The target is the ribosome maturation factor RimM: MEKDMEKLRLGKVTAAVGLKGELRVYPYTDYKEKFEEIDYVLIDERRFPIEKVRYMKDMAVLKLSGIDDRTGAEGYKGKELFIFRKDAPPLPEDTYYVKYLIGLDVLDEEGKRVGRLKEVMLYEAHDIYMIEPDDGEKPFPVPAVEEFIKEVDLEKKVIIVRLIEGLREL

The starting binder is a nanobody: EVQLVESGGGLVQPGGSLRLSCAASGGTLGTYLMGWFRQAPGKEREFVAAIMSVIGRTAYADSVKGRFTISADNSKNTAYLQMNSLKPEDTAVYYCAKYTSDNGYDWGQGTLVTVSS

We number residues sequentially along each chain, without an antibody numbering scheme. The nanobody begins on a largely hydrophobic surface of RimM. Its CDR2 covers the target's Tyr123, Ile128, Pro141 and Pro143, while CDR1, CDR3 and framework residue Phe47 reach a neighbouring patch around the target's Phe148 and the stretch from Ile164 to Leu170. Every structure and every verdict on binding here is computed, not measured.

We begin with Ala50→Asp and Thr58→Gln in CDR2. Both original residues only graze the target's Leu170, and Thr58 also brushes Glu169. This variant is predicted to bind far more weakly than the starting design, which remains the current lead. No reliable pose emerges. One possible cause is the new negative charge beside a leucine and near the target's glutamates.

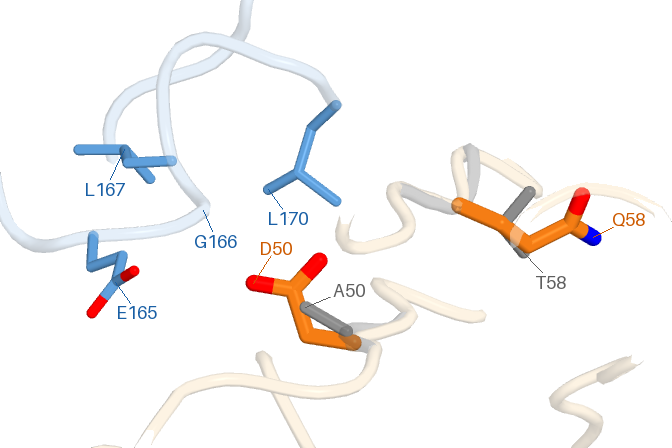
Ala50→Asp and Thr58→Gln are laid onto the earlier pose near target Glu165 and Leu170, with old side chains gray, new ones orange and target residues blue. Dashes in these pictures mark polar contacts in a single prediction; the text counts only contacts that most of the models share.

Next come Leu33→Phe in CDR1 and Tyr105→Asn in CDR3. Both old side chains rest on the target's Ile164, and Leu33 also meets Leu170. What the pair does is leave predicted binding about where it was, so we keep the current lead. Phe33 adds the target's Gly166 and Leu167, but Asn105 makes no lasting contact and the binder's Tyr99 lets go of Glu147. Gains and losses may cancel.

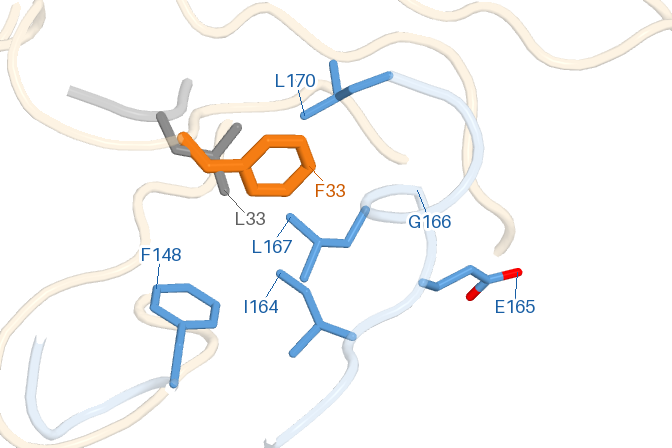
Leu33→Phe is shown with target Ile164, Gly166, Leu167 and Leu170.

Now take Leu33→Ile with Ala50→Trp, replacing the leucine on the target's Ile164 and Leu170 and the alanine at the edge of Leu170. Together they make the modelled interaction far stronger, and this becomes the current lead. Trp50 lies against the target's Ile164 and Gly166 and hydrogen-bonds to the backbone of Glu165, while Ile33 shifts to Pro143 and Phe148. The large indole probably fills space that alanine left empty, though the two substitutions share the credit.

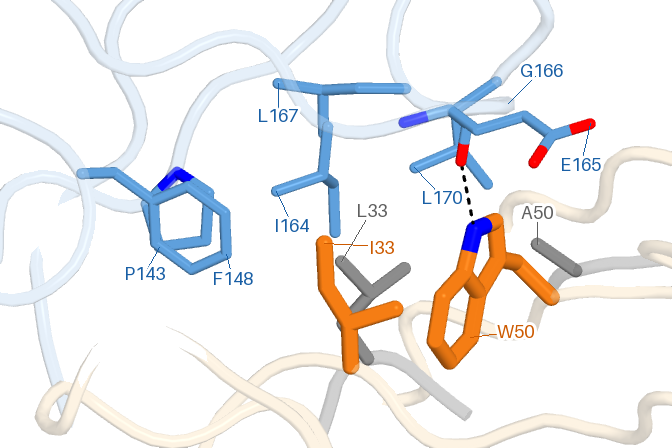
Leu33→Ile and Ala50→Trp are shown with target Pro143, Phe148, Ile164, Glu165 and Gly166.

In the current lead, Val54 touches the target's Tyr123 and His126, and Tyr105 skims Ile164 and Glu165. Val54→Arg with Tyr105→Val is predicted to reduce affinity sharply, and we discard it. Arg54 keeps Tyr123 and forms a salt bridge with the target's Asp58, but leaves His126. Val105 has no steady partner, and the binder's Tyr32 and Ile55 lose some packing. The salt bridge apparently cannot make up for these losses.

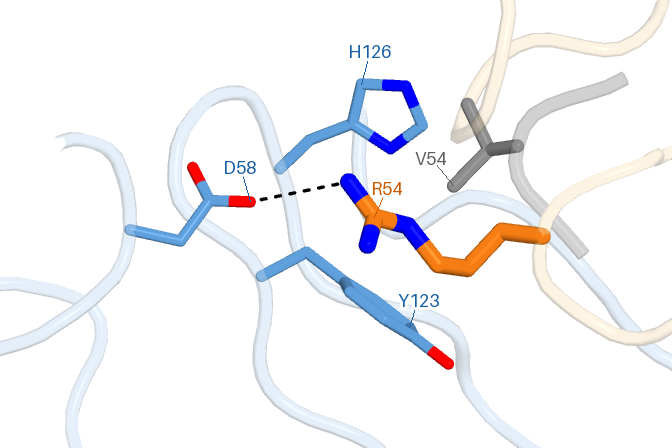
Val54→Arg is shown with target Asp58, Tyr123 and His126.

Tyr32→Gly and Trp50→Ala remove two aromatic side chains. Tyr32 spreads across the target's His126, Pro143, Val145, Glu147 and Phe148, and Trp50 covers Ile164 through Gly166. The prediction is a worse binder, so the current lead stands. Gly32 holds no steady contact, and Ala50 hardly reaches Leu170. Lost packing is the likely cost, but we cannot divide it between the positions.

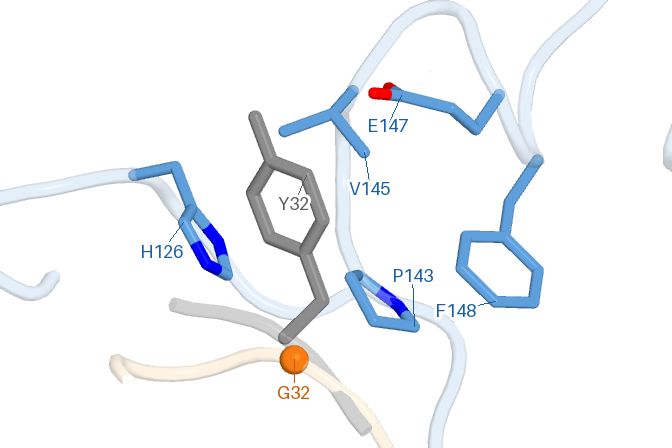
Tyr32→Gly is shown with target His126, Pro143, Val145, Glu147 and Phe148.

The next variant combines Tyr32→Phe, Arg57→Ser and Tyr99→Ser. Tyr32 has the broad footprint we just saw, and Arg57 hydrogen-bonds to the target's backbone at Pro139 and Leu170, close to Lys138. Tyr99 lies on the target's Phe148, Arg162 and Ile164, with a hydrogen bond to Arg162. This variant is expected to bind more weakly, and is dropped. Phe32 only brushes Glu147, Ser57 merely touches Leu170, and Ser99 trades packing for a hydrogen bond to Glu147. New links from the binder's Lys98 and Thr100 seem insufficient compensation.

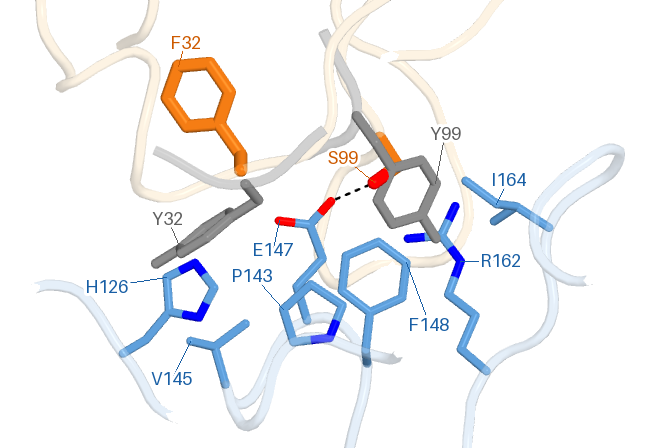
Tyr99→Ser and Tyr32→Phe are shown with target His126, Glu147, Phe148, Arg162 and Ile164.

With Trp50→Glu and Ala59→Leu, we change the tryptophan over the target's Ile164 and Gly166 and the alanine against Glu169 and Leu170. The effect is a steep fall in predicted binding, and the current lead stays. There is no trustworthy pose to inspect. Glutamate plausibly suits this greasy, acid-flanked patch poorly, and leucine may crowd a space that fits alanine.

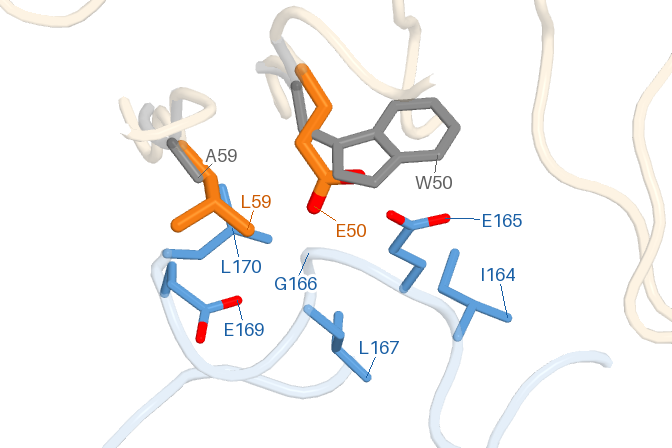
Trp50→Glu and Ala59→Leu are laid onto the earlier pose near target Ile164, Glu165, Glu169 and Leu170.

Trp50→His and Val54→Ser alter that same tryptophan and the valine on the target's Tyr123 and His126. They make the computed interaction far weaker, so neither is kept. Again the binder finds no dependable placement. Both replacements are smaller and more polar, which suggests that too much hydrophobic surface is lost.

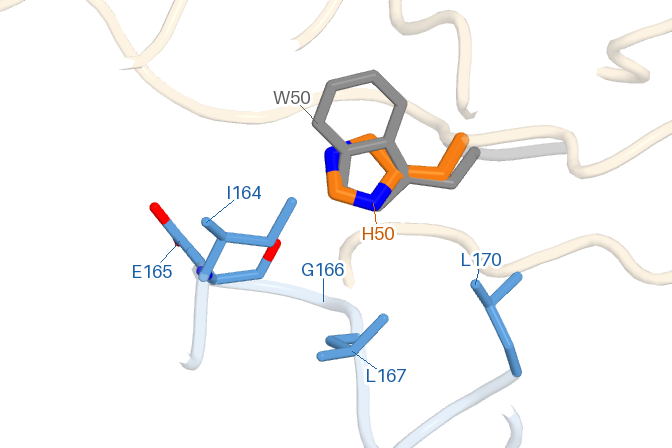
Trp50→His is shown with target Ile164, Glu165, Gly166, Leu167 and Leu170.

Now consider Val54→Leu with Tyr99→Pro. Val54 meets the target's Tyr123 and His126, while Tyr99 meets Phe148, Arg162 and Ile164. The pair is predicted to enhance affinity and becomes the current lead. Leu54 extends its reach to the target's Ala125 and Ile128. Pro99 retains only Phe148, but the rest of CDR3 engages: Lys98 forms a salt bridge with Glu147, the Thr100 backbone bonds to Arg162, and Ser101 meets Glu146. Fuller packing at 54, a reshaped loop, or both could account for the gain.

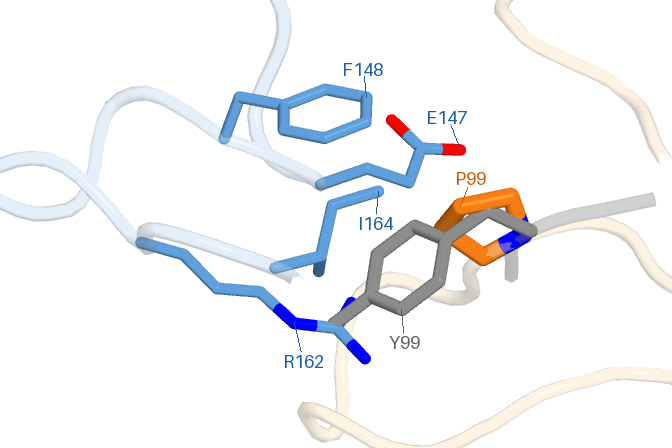
Tyr99→Pro is shown with target Glu147, Phe148, Arg162 and Ile164.

Next we have Met52→Leu and Thr100→Asn. Met52 sits on the target's Ile128, Pro141 and Pro143, and Thr100 bonds to Arg162 through its backbone. The computed change is roughly neutral, and we stay with the current lead. Both new residues keep those partners. Presumably leucine offers similar hydrophobic bulk, and a backbone bond depends little on the side chain.

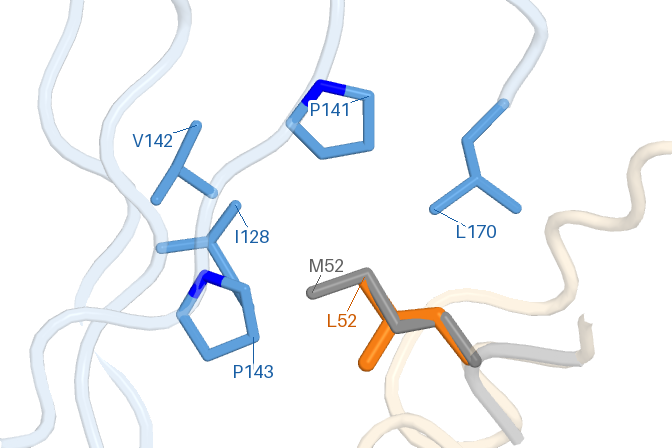
Met52→Leu is shown with target Ile128, Pro141 and Pro143.

Thr100→Asn, Ser101→Pro and Asn103→Asp all fall in CDR3. Besides Thr100's bond to the target's Arg162, Ser101 touches Glu146 and Glu147 and makes a backbone bond to Lys150. Asn103 hydrogen-bonds to the target's Glu109 and Lys150 and, through its backbone, to Arg162. This variant is predicted to bind far more weakly and is set aside. It yields no reliable pose. Asn100 seemed tolerated a moment ago, and proline is a plausible culprit because it restricts the backbone and lacks an amide hydrogen.

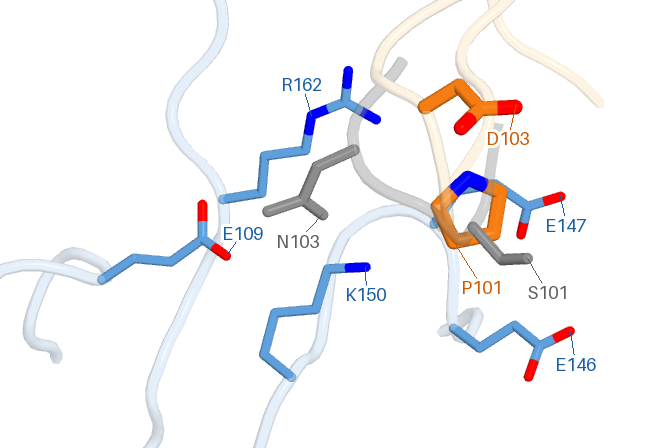
Ser101→Pro and Asn103→Asp are laid onto the earlier pose near target Glu109, Glu147, Lys150 and Arg162.

Tyr32→Arg and Tyr105→Leu replace residues that now touch little: Tyr32 has no steady partner, and Tyr105 grazes the target's Arg162 and Ile164. What they do is reduce predicted binding, leaving the current lead in place. Arg32 reaches His126 and Val145 and forms a salt bridge with Glu147, but the binder's Lys98 loses its own bridge to that glutamate. Leu105 just skims Arg162. One bridge seems simply to replace another, and the contacts do not fully explain the decline.

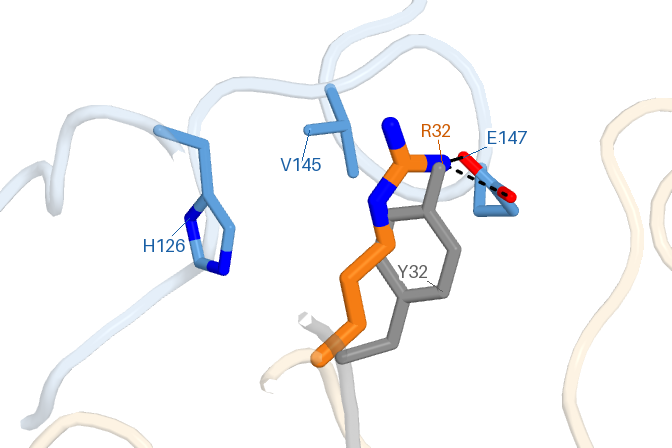
Tyr32→Arg is shown with target His126, Val145 and Glu147.

We turn to Leu54→Phe and Asn103→Leu. Leu54 nestles among the target's Tyr123, Ala125, His126 and Ile128, and Asn103 bonds to Glu109, Lys150 and Arg162. The modelled interaction becomes far weaker, and we keep neither substitution. Phe54 touches only Tyr123. Leu103 retains the backbone bond to Arg162 but loses the hydrogen bonds to Glu109 and Lys150. The ring may fit poorly, and leucine is probably a bad match for charged neighbours.

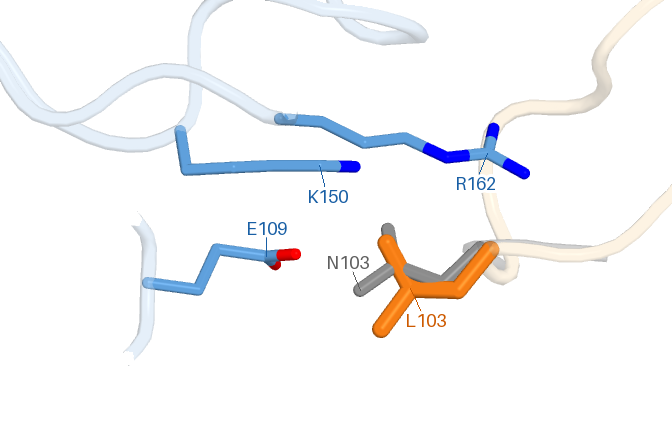
Asn103→Leu is shown with target Glu109, Lys150 and Arg162.

Then come Gly30→Asn, Tyr32→Gly and Asn103→Asp. Gly30 brushes the target's His126, Tyr32 has no lasting contact, and Asn103 sits among Glu109, Lys150 and Arg162. This combination is predicted to enhance affinity, and it takes over as the current lead. Asp103 forms a salt bridge with Lys150 and keeps its hold on Arg162, which may outweigh the nearby like charge of Glu109. Asn30 makes only glancing contact, but the Gly32 backbone bonds to His126 and the binder's Thr31 settles against it, while Lys98 loses its bridge. Gly32 and Asp103 each appeared in an unfavorable variant earlier, so context seems to matter.

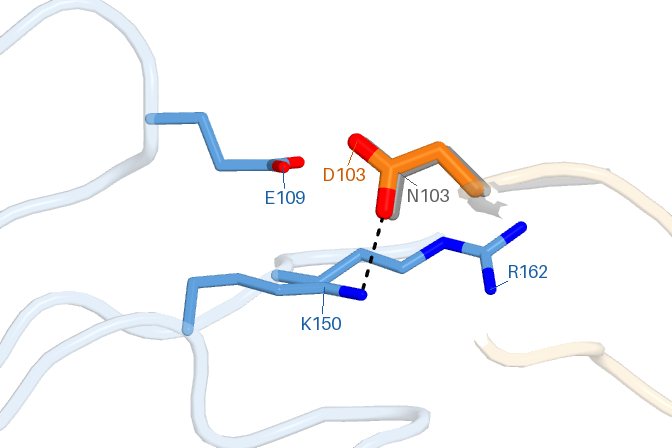
Asn103→Asp is shown with target Glu109, Lys150 and Arg162.

Ile55→Asn and Pro99→Ile change the isoleucine on the target's Tyr123, Ile128 and Pro141 and the proline on Phe148. The prediction is a far worse binder, so the current lead holds. No convincing pose remains. An amide is probably ill suited to that hydrophobic cluster, and losing proline may also disturb CDR3.

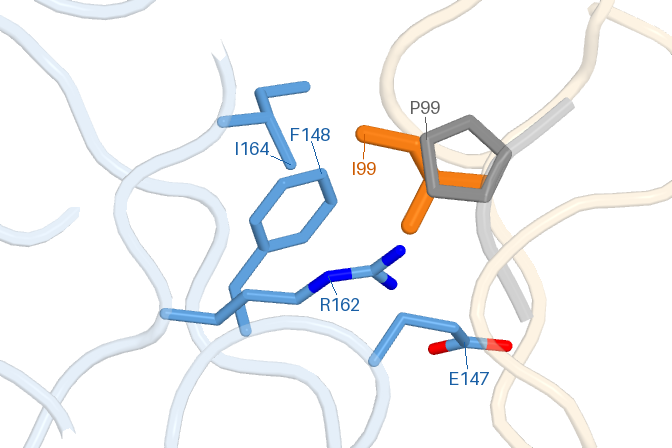
Pro99→Ile is laid onto the earlier pose near target Glu147, Phe148, Arg162 and Ile164.

Now take Trp50→Thr and Asp103→Lys. Trp50 covers the target's Ile164 and Gly166 and bonds to the Glu165 backbone, while Asp103 pairs with Lys150. This variant is expected to bind more weakly and is not kept. Thr50 touches Gly166 and Leu170 but gives up Ile164 and the hydrogen bond. Lys103 switches its salt bridge to the target's Glu109, where the nearby Lys150 and Arg162 may repel it. Either substitution could explain the loss.

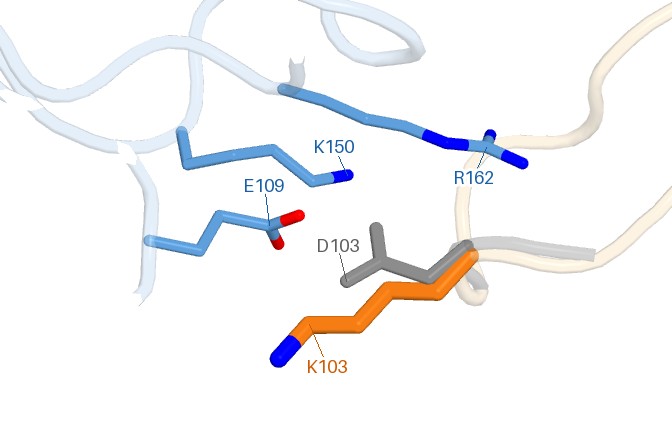
Asp103→Lys is shown with target Glu109, Lys150 and Arg162.

The best design overall carries Gly30→Asn, Tyr32→Gly, Leu33→Ile, Ala50→Trp, Val54→Leu, Tyr99→Pro and Asn103→Asp. It is predicted to bind far more strongly than the start, with a confidently modelled interface.

Its sequence is: EVQLVESGGGLVQPGGSLRLSCAASGGTLNTGIMGWFRQAPGKEREFVAWIMSLIGRTAYADSVKGRFTISADNSKNTAYLQMNSLKPEDTAVYYCAKPTSDDGYDWGQGTLVTVSS

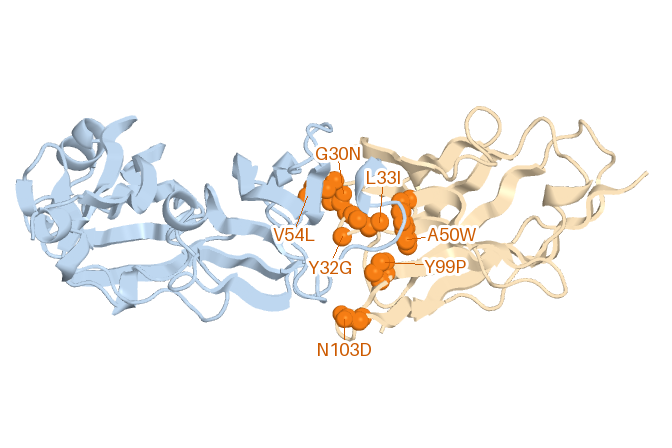
The whole final complex shows the target in pale blue, the binder in pale orange and the side chains that differ from the start as orange spheres.

So what does RimM want? Because substitutions always came in groups, these are inferences. The predictions favor tryptophan at binder position 50, over the target's Ile164 and Gly166, with isoleucine at 33 against Pro143 and Phe148. They favor medium-sized hydrophobic side chains across the target's Tyr123, Ile128 and Pro141 patch: methionine or leucine at 52, leucine at 54 and isoleucine at 55. The binder's Phe47, Arg57 and Ala59 hold the stretch from Glu165 to Leu170, and Gly32 offers its backbone to His126.

In CDR3, the predictions favor proline at 99 against the target's Phe148, a backbone at 100, 101, 103 and 104 free to bond with Lys150 and Arg162, and aspartate, or failing that asparagine, at 103. They argue against smaller or acidic residues in place of Trp50, polar or aromatic ones at 54, asparagine at 55, proline at 101, and leucine or lysine at 103. A new salt bridge does not by itself signal a predicted gain, especially when packing is lost along with it.